The binder covered a surface of the Moraxellaceae mesenchymal stem cell protein where an exposed strand edge runs beside a helix, with loops at either end. The binder was a 92-residue minibinder. All the structures and binding effects described here came from computation, and none was measured.

Target sequence: MEMNNGRVFTLYDLGRMDFAVRTGLGKQLLKQRWGLVIAGSTIQYRKRIRAFQKVTLKTKIVGIDARWLYIEQSMWVKGQPCSSGLLRTGVTKGGRVIDTAQVLAALGQSDWDLPPTGYVAEWIKSDADRPWPPVDTAD

Starting binder: NEEEEIEEKIEEIREALEELVDEFNATLDEDSGLRVRLIGNFLIIAFPMEGFNEGEQEIYEPDGEDPEERLEQLRRMYEAFEEFFEEYLRRQ

Backbone model:
């Protein structure tokens, strides 16, 4: 049995939950009544993950701008990369995305900065051109 | 009723694994950064972070198509975690 796309997203979710707990973001979500959202994602599937393989899941912030934290997640088996995803995530309060500066300050990381570069910056530009509402194929 | 006996063995090894995980977690300092969880059928080992912006986990799931395969996978998972536990203790 091979890992389907739904299970890939499930494991990625587990990685981001762990990341939130260990950074102290989880405590801030409760204290501040903040929420988390995924505003967009892209995923590459390069190698099958078969049943009962030990999966190494890596989760890394690869870019931050005024509104979004860009997170790269990847799955590895025996040192070989199998999937990689880039996610646009945000912290919300009252249904609104709050400035990442507020998030970093709450985490004691006000001096930390990582402007998007390379493929992350290119994806941001490309994704900004996606139509909303989506293209209607009924025509 | 062979399938029921296999499922009972599956539950027994799962309970043993849960106890082993609890025993391991009881050895951890509060600020070690290492955590192990058994969530459903997922055994998850979360390693200490290098800074606040990176995280790494190892994940095991017994997902064999039949109960006998899942039982064997659970036994191997238990043995793998037991070895991890022993190695951790040696490095303390």
């Amino acid at each position: 049995m091979e890992m389907n796309n739904g299970r890939v997203f499930t494991l990625y979710d587990l990685g981001r939950m762990d990341f939130a707990v260990r950074t102290g973001l989880g405590k801030q979500l409760l204290k501040q009544r903040w929420g988390l959202v995924i505003a967009g994602s892209t995923i590459q599937y390069r190698k099958r993950i078969r049943a009962f393989q030990k999966v190494t899941l890596k989760t890394k912030i690869v870019g931050i701008d005024a509104r979004w934290l860009y997170i790269e997640q990847s799955m590895w088996v025996k040192g070989q990369p199998c999937s990689s995803g880039l996610l646009r995530t945000g912290v919300t309060k009252g249904g609104r995305v709050i400035d990442t500066a507020q998030v970093l300050a709450a985490l004691g990381q006000s001096d930390w900065d990582l402007p998007p570069t390379g493929y992350v910056a290119e994806w941001i530009k490309s994704d900004a051109d996606r139509p909303w509402p989506p293209v209607d194929t009924a025509d | 009723n062979e399938e029921e006996e296999i499922e009972e063995k599956i539950e027994e090894i799962r309970e043993a694994l849960e106890e082993l995980v609890d025993e391991f977690n009881a050895t951890l300092d509060e600020d070690s950064g290492l955590r192990v969880r058994l969530i459903g059928n997922f055994l998850i080992i979360a390693f200490p972070m290098e800074g606040f912006n990176e995280g790494e986990q190892e994940i095991y799931e017994p997902d064999g198509e039949d109960p006998e395969e899942r039982l064997e996978q659970l036994r191997r998972m238990y043995e793998a975690f037991e070895e991890f536990f022993e190695e951790y203790l040696r490095r303390q």

In the starting model, the binder's third strand paired with the target's edge, backbone to backbone: binder Gly55, Gln57 and Ile59 bonded to target Thr59, Leu57 and Val55, respectively. Binder Phe42 and Met49 rested on the helix, at target Leu11 and around Phe19, while binder glutamates and an aspartate formed salt bridges to target Arg7 and Lys54. Each step below made substitutions in the best binder so far, the reference, and was compared with it.

Once Glu65→Arg/Met77→Leu was made, the binder was predicted to grip the target about as tightly as the starting design. Arg65, in a loop, lay against target Met1, which the glutamate had only grazed. Position 77, in the binder's second helix, just brushed target Phe52 with either side chain. Both sites seemed too peripheral to matter much.

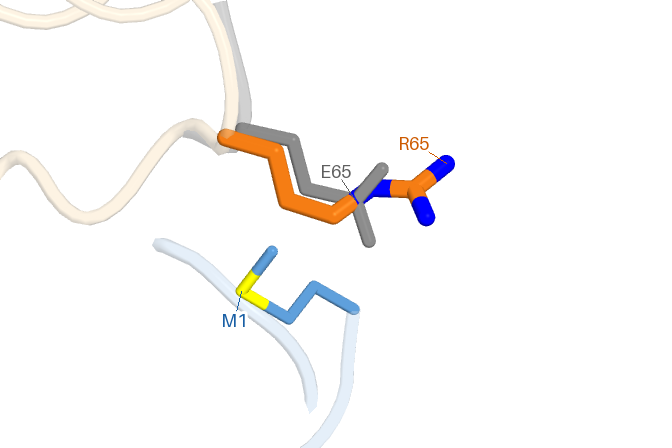
Glu65→Arg beside target Met1, with the old binder overlaid on the new pose; in the close-ups, old side chains are gray, new ones orange and target residues blue. Dashes in these pictures mark polar contacts in a single prediction; some don't hold up in repeat predictions, and the text doesn't count them.

Introducing Phe47→Leu/Glu58→Pro gave a large decline in predicted binding. The variant could not be placed reliably on the target. In the reference, the loop backbone at Phe47 had hydrogen-bonded to target Arg22, and Glu58 had formed the salt bridge to target Lys54. Proline removes that charge and an amide hydrogen in the middle of the pairing strand, a plausible cause, although either substitution could have contributed.

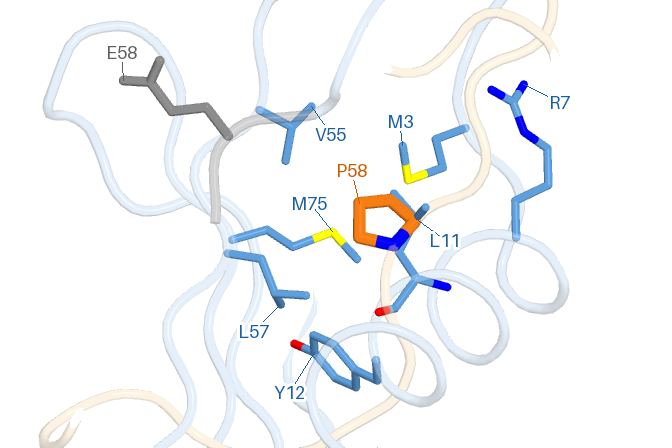
Glu58→Pro overlaid on the earlier design's pose, with target residues including Leu11, Val55 and Leu57.

Applied to the reference, Gln73→His was computed to be binding-neutral. From the second helix, both side chains lay against target Phe52, so histidine appeared simply to take over an existing contact.

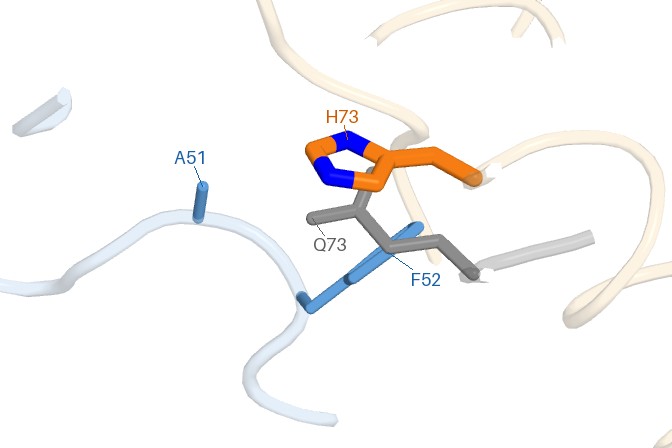
Gln73→His near target Ala51 and Phe52.

With Phe47→Ala, the modelled grip was looser than the reference's. No trustworthy pose emerged. Phe47 had reached target Arg22 through its backbone, which alanine also has, so the contacts alone did not explain the loss. The ring may have held the binder's own loop in shape.

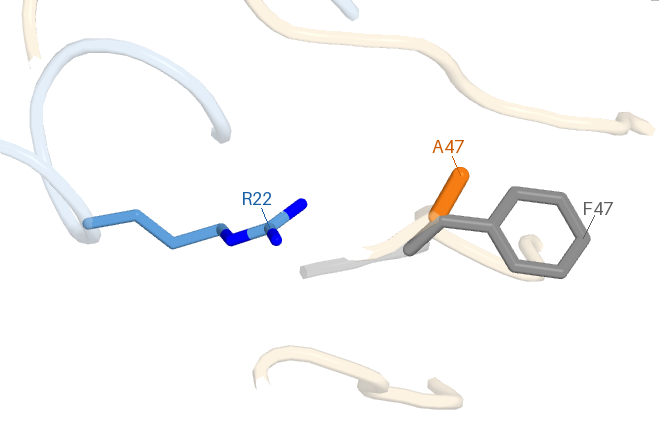
Phe47→Ala with target Arg22.

Asp63→Trp produced no real shift in predicted binding. The loop aspartate had formed a salt bridge to target Arg7, hydrogen-bonded to the backbone of target Phe52 and touched Ala51. Tryptophan gave up the polar bonds, kept Ala51 and spread onto target Met1 and Glu2, perhaps an even trade.

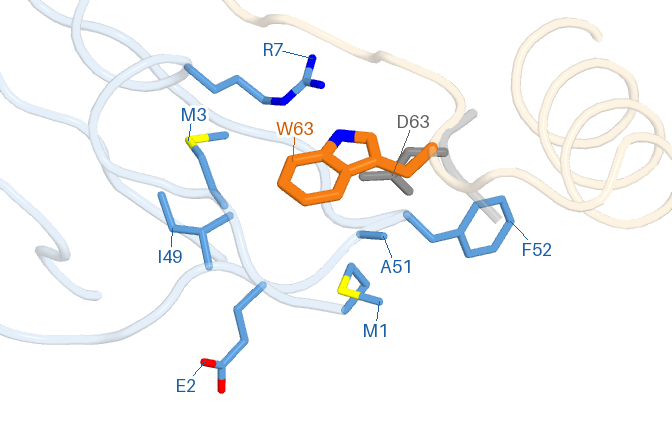
Asp63→Trp among target Met1, Glu2, Arg7, Ala51 and Phe52.

Asp63→Gln was likewise neutral in the prediction. Glutamine kept only the contact with target Ala51. Since it added nothing in compensation, the aspartate's polar bonds were probably worth little, as is common when water competes for them.

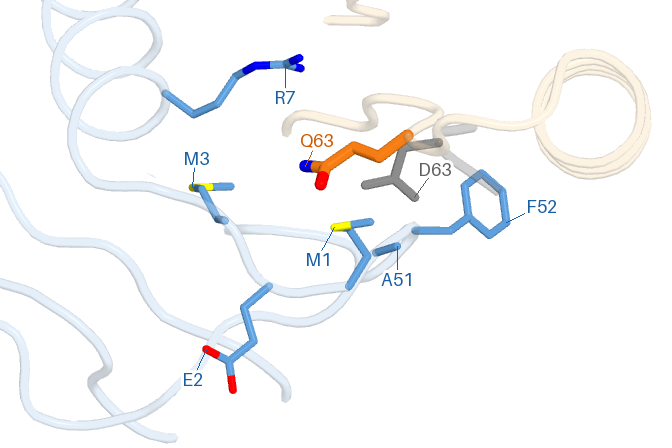
Asp63→Gln near target Arg7, Ala51 and Phe52.

After Phe52→Asn, the binder was expected to hold on about as firmly as the reference. Its loop phenylalanine had nestled against target Leu104, Gln109 and Trp112, whereas asparagine only skimmed that region. Binder Asn53 also lost its packing against target Ile61, while the backbone of binder Ala46 gained a hydrogen bond to target Arg22. The aromatic contact apparently mattered less than its size suggested.

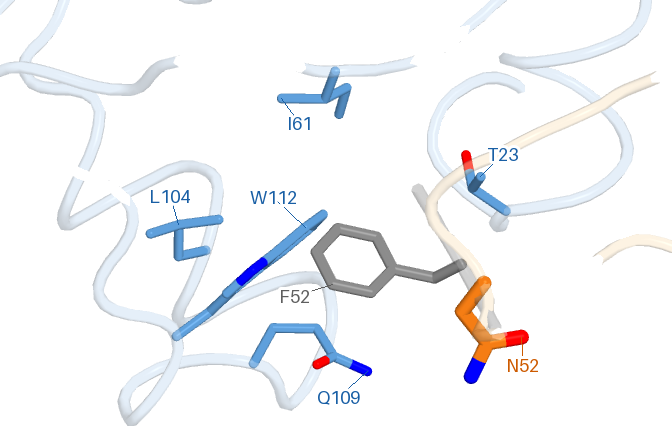
Binder Phe52→Asn near target Leu104, Gln109 and Trp112.

Introducing Gln57→Ile/Asp63→Met improved predicted binding, and this variant became the reference. Ile57 kept the glutamine's backbone pairing with target Leu57 and its packing against Leu57 and Asp18. Met63 exchanged the aspartate's polar bonds for contacts with target Met1 and Met3, while retaining Ala51. A β-branched residue suits a strand, and a flexible nonpolar one suits neighboring methionines, but this step could not apportion the gain.

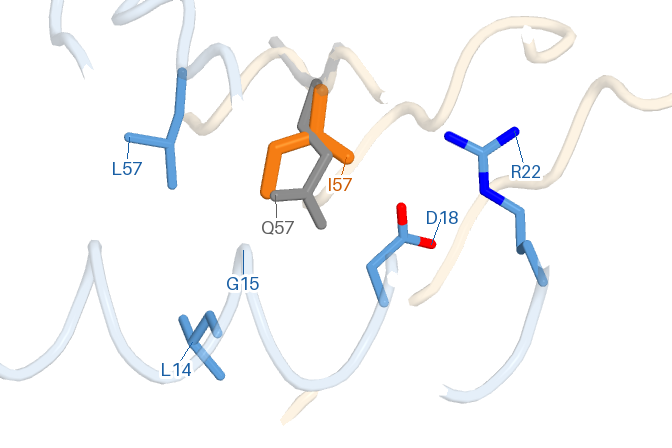
Gln57→Ile with target Leu14, Asp18, Arg22 and Leu57.

Gly55→Pro disfavored binding in the model. Proline, at the start of the pairing strand, retained a backbone bond to target Thr59 and added contact with Phe19. Around it, however, binder Met49 left target Phe19 and Thr23, and binder Asn53 traded its backbone pairing with target Ile61 for other contacts. The rigid ring, lacking an amide hydrogen, may have strained this end of the strand.

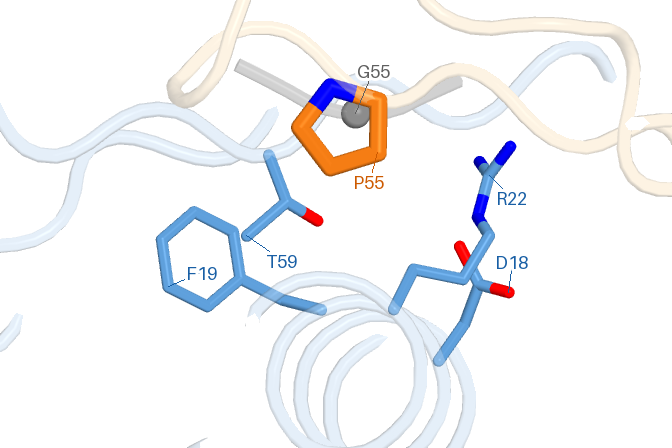
Gly55→Pro near target Phe19 and Thr59.

Once Asn53→Gly/Arg76→Ile was made, the computed grip stayed close to the reference's. Gly53 preserved the loop's backbone bond to target Ile61 but lost the packing against Ile61 and Trp112. Ile76, in the second helix, no longer held the arginine's contact with target Phe52. Neither side-chain contact seemed essential.

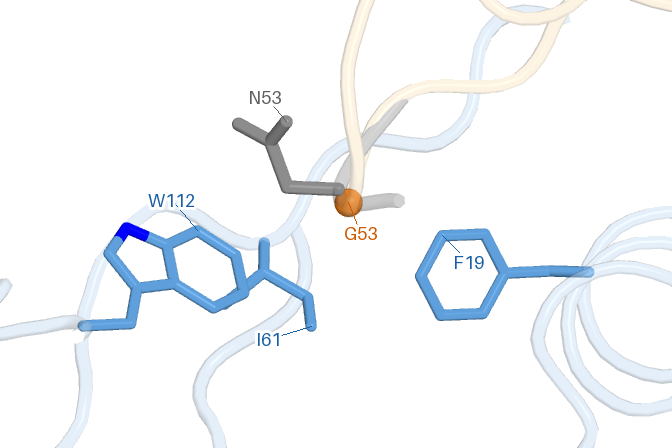
Asn53→Gly near target Phe19, Ile61 and Trp112.

Gly55→Ala brought an improvement in predicted binding and was carried forward. The backbone bond to target Thr59 remained; elsewhere, binder Ala46 settled against target Arg22 and binder Met49 left Thr23. Alanine made no new contact itself, so I suspect it steadied the strand, being less flexible than glycine without imposing proline's constraints.

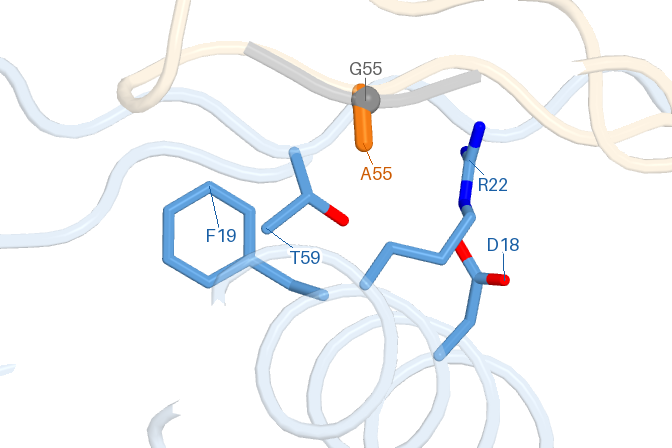
Gly55→Ala with target Asp18, Phe19, Arg22 and Thr59.

Applied to this reference, Asn53→Phe was predicted to weaken binding. The phenylalanine kept the backbone bond to target Ile61 and touched Trp112, but no longer packed against Ile61. Its neighbor, binder Phe52, moved from target Leu104 and Trp112 toward Thr23 and Leu107. Since glycine had been tolerated at 53, excess bulk seemed a likelier cause than lost packing.

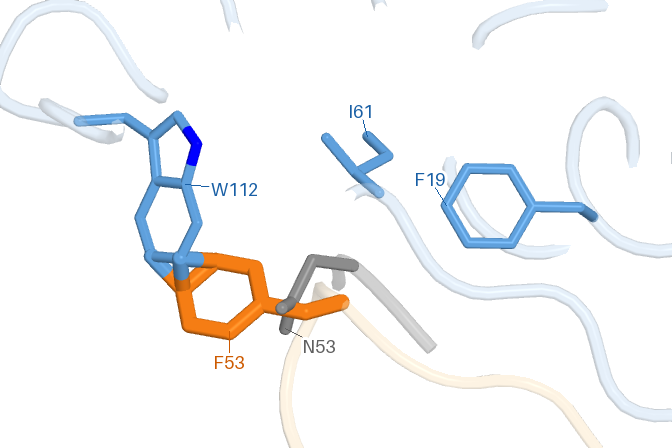
Asn53→Phe beside target Phe19, Ile61 and Trp112.

With Glu54→Leu/Glu65→Pro, the binder was expected to hold the target more loosely than the reference. The two loop positions still touched target Lys60 and Met1, respectively, and binder Phe52 again slid toward target Thr23 and Leu107. Removing an acid beside a lysine could have cost electrostatic attraction, though proline's effect on the other loop could not be separated out.

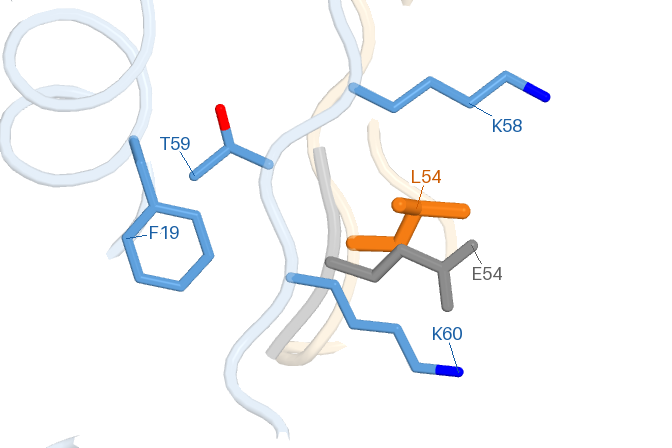
Glu54→Leu near target Lys58, Thr59 and Lys60.

Introducing Glu54→Ile/Glu58→Met also lowered predicted binding. Ile54 stayed against target Lys60. Met58 still lay along target Lys54 but had neither the glutamate's salt bridge nor its contact with Thr56. This face of the target strand carries Lys54, Lys58 and Lys60, so it probably prefers acidic partners, although neither substitution was tested alone.

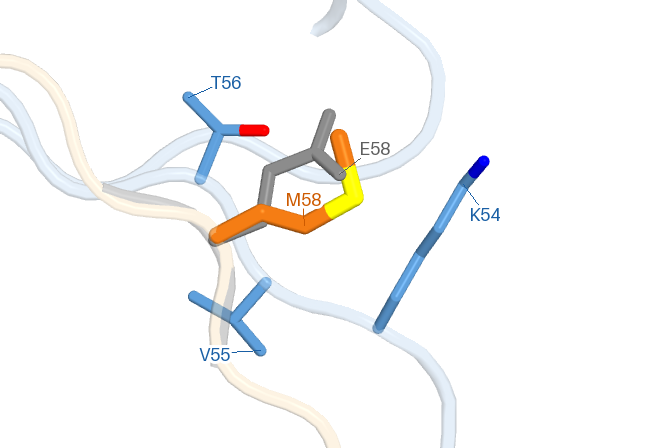
Glu58→Met with target Lys54, Val55 and Thr56.

Ile57→Val/Gln73→Glu was binding-neutral in the calculation. Valine reproduced isoleucine's backbone pairing and its packing against target Asp18 and Leu57, while Glu73 only grazed target Ala51 and Phe52, where glutamine had rested on the ring. A smaller β-branched residue appeared sufficient at 57.

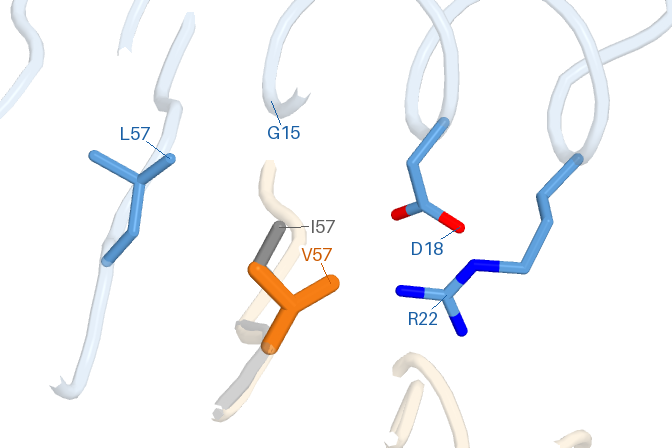
Ile57→Val beside target Gly15, Asp18, Arg22 and Leu57.

Once Glu56→Thr/Glu58→Asp was made, the modelled grip was tighter, and the variant became the reference. Thr56 stayed against target Lys58 but lost the glutamate's contact with target Thr56. Asp58 preserved the salt bridge to target Lys54 and hydrogen-bonded to that same target threonine, which Glu58 had merely touched. The shorter acid's fit and threonine's preference for strands could each have helped.

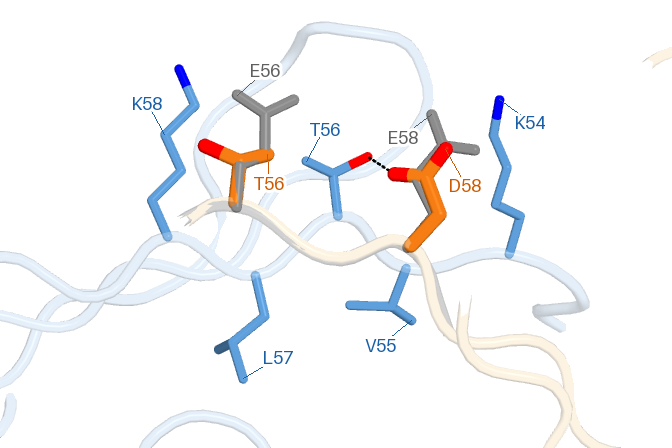
Glu58→Asp and Glu56→Thr opposite target Lys54, Thr56 and Lys58.

Gln73→His, tried on this background, improved predicted binding and was kept. Gln73 had by then lost steady contact with the target, and histidine restored the packing against target Phe52. Binder Glu54 also reached target Lys58, although binder Asn53 lost its backbone bond to target Ile61 and its contact with Trp112. The earlier neutral result may have differed because glutamine was then already making the Phe52 contact.

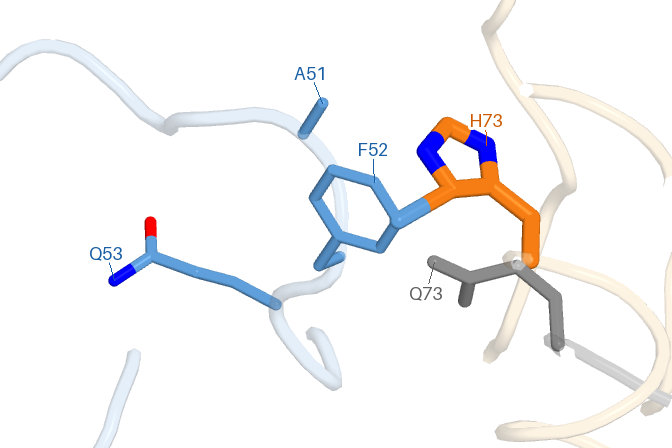
Gln73→His with target Ala51, Phe52 and Gln53.

Applied to the reference, Gly51→Glu/Arg76→Met left predicted binding about level. Gly51, in a loop, had only brushed target Thr23, and glutamate found no lasting partner. Methionine took over the arginine's contact with target Phe52, suggesting that this contact did not need a charge.

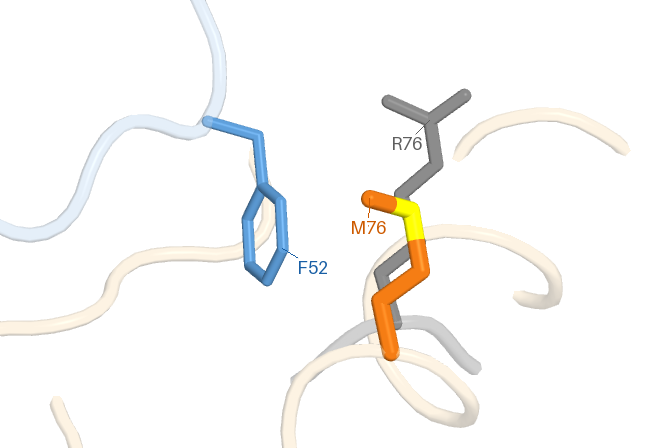
Arg76→Met beside target Phe52.

With Glu61→Ile, the binder was predicted to grip more loosely than the reference. The glutamate, in the loop just beyond the pairing strand, had lain along target Arg7 and formed a salt bridge with it. Isoleucine touched target Leu11 instead. With position 63 already a methionine, this probably left Arg7 without an acidic partner, and the new nonpolar contact did not appear to compensate.

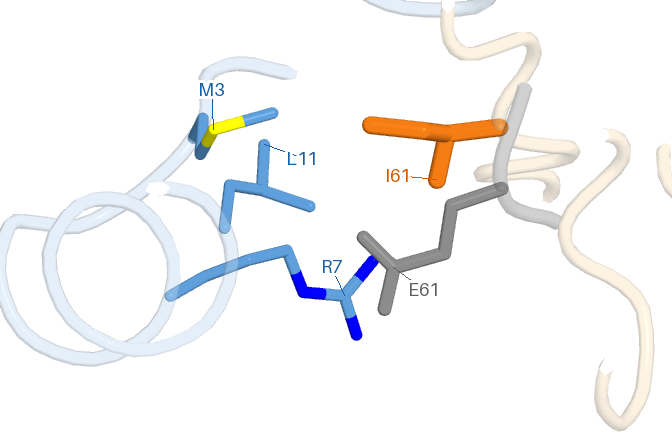
Binder Glu61→Ile near target Met3, Arg7 and Leu11.

The best design overall carried Gly55→Ala/Glu56→Thr/Gln57→Ile/Glu58→Asp/Asp63→Met/Gln73→His. It was predicted to bind far better than the starting design, and its interface was modelled with confidence.

Final binder: NEEEEIEEKIEEIREALEELVDEFNATLDEDSGLRVRLIGNFLIIAFPMEGFNEATIDIYEPMGEDPEERLEHLRRMYEAFEEFFEEYLRRQ

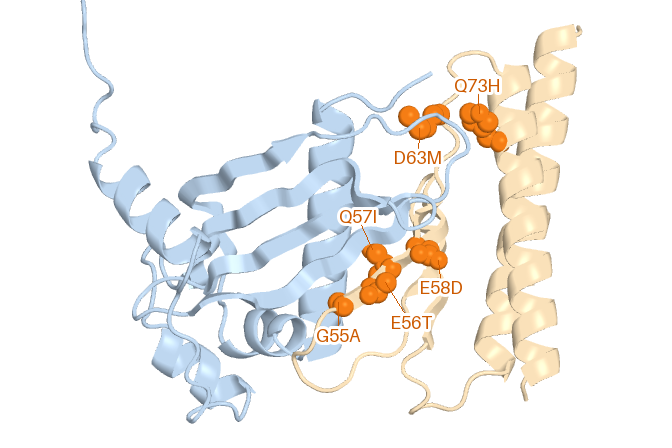
The whole final complex, with the target pale blue, the binder pale orange and the side chains that differ from the start as orange spheres.

For this target, the predictions favored a regular binder strand, with positions 55, 57 and 59 paired to target Thr59, Leu57 and Val55. Alanine suited 55, and isoleucine or valine suited 57. Binder Ile59, Phe42, Ile44 and Met49 supplied nonpolar cover for the target helix at Leu11, Leu14 and Phe19, though they were never varied. The models also favored keeping Phe47, whose backbone met target Arg22.

Around that core, the predictions favored acids facing the target's basic residues: Glu61 for Arg7 most clearly and, on the evidence of paired substitutions, Asp58 for Lys54, with Thr56 alongside, and Glu54 near Lys58 and Lys60. Histidine at 73 against target Phe52 helped once the strand had been revised, and methionine at 63 fitted beside target Met1 and Met3, while binder positions 52 and 76 appeared tolerant. The changes to avoid, by these predictions, were proline in the pairing strand, a bulky ring at 53, a smaller side chain at 47, and nonpolar replacements for the acids at 54, 58 and 61.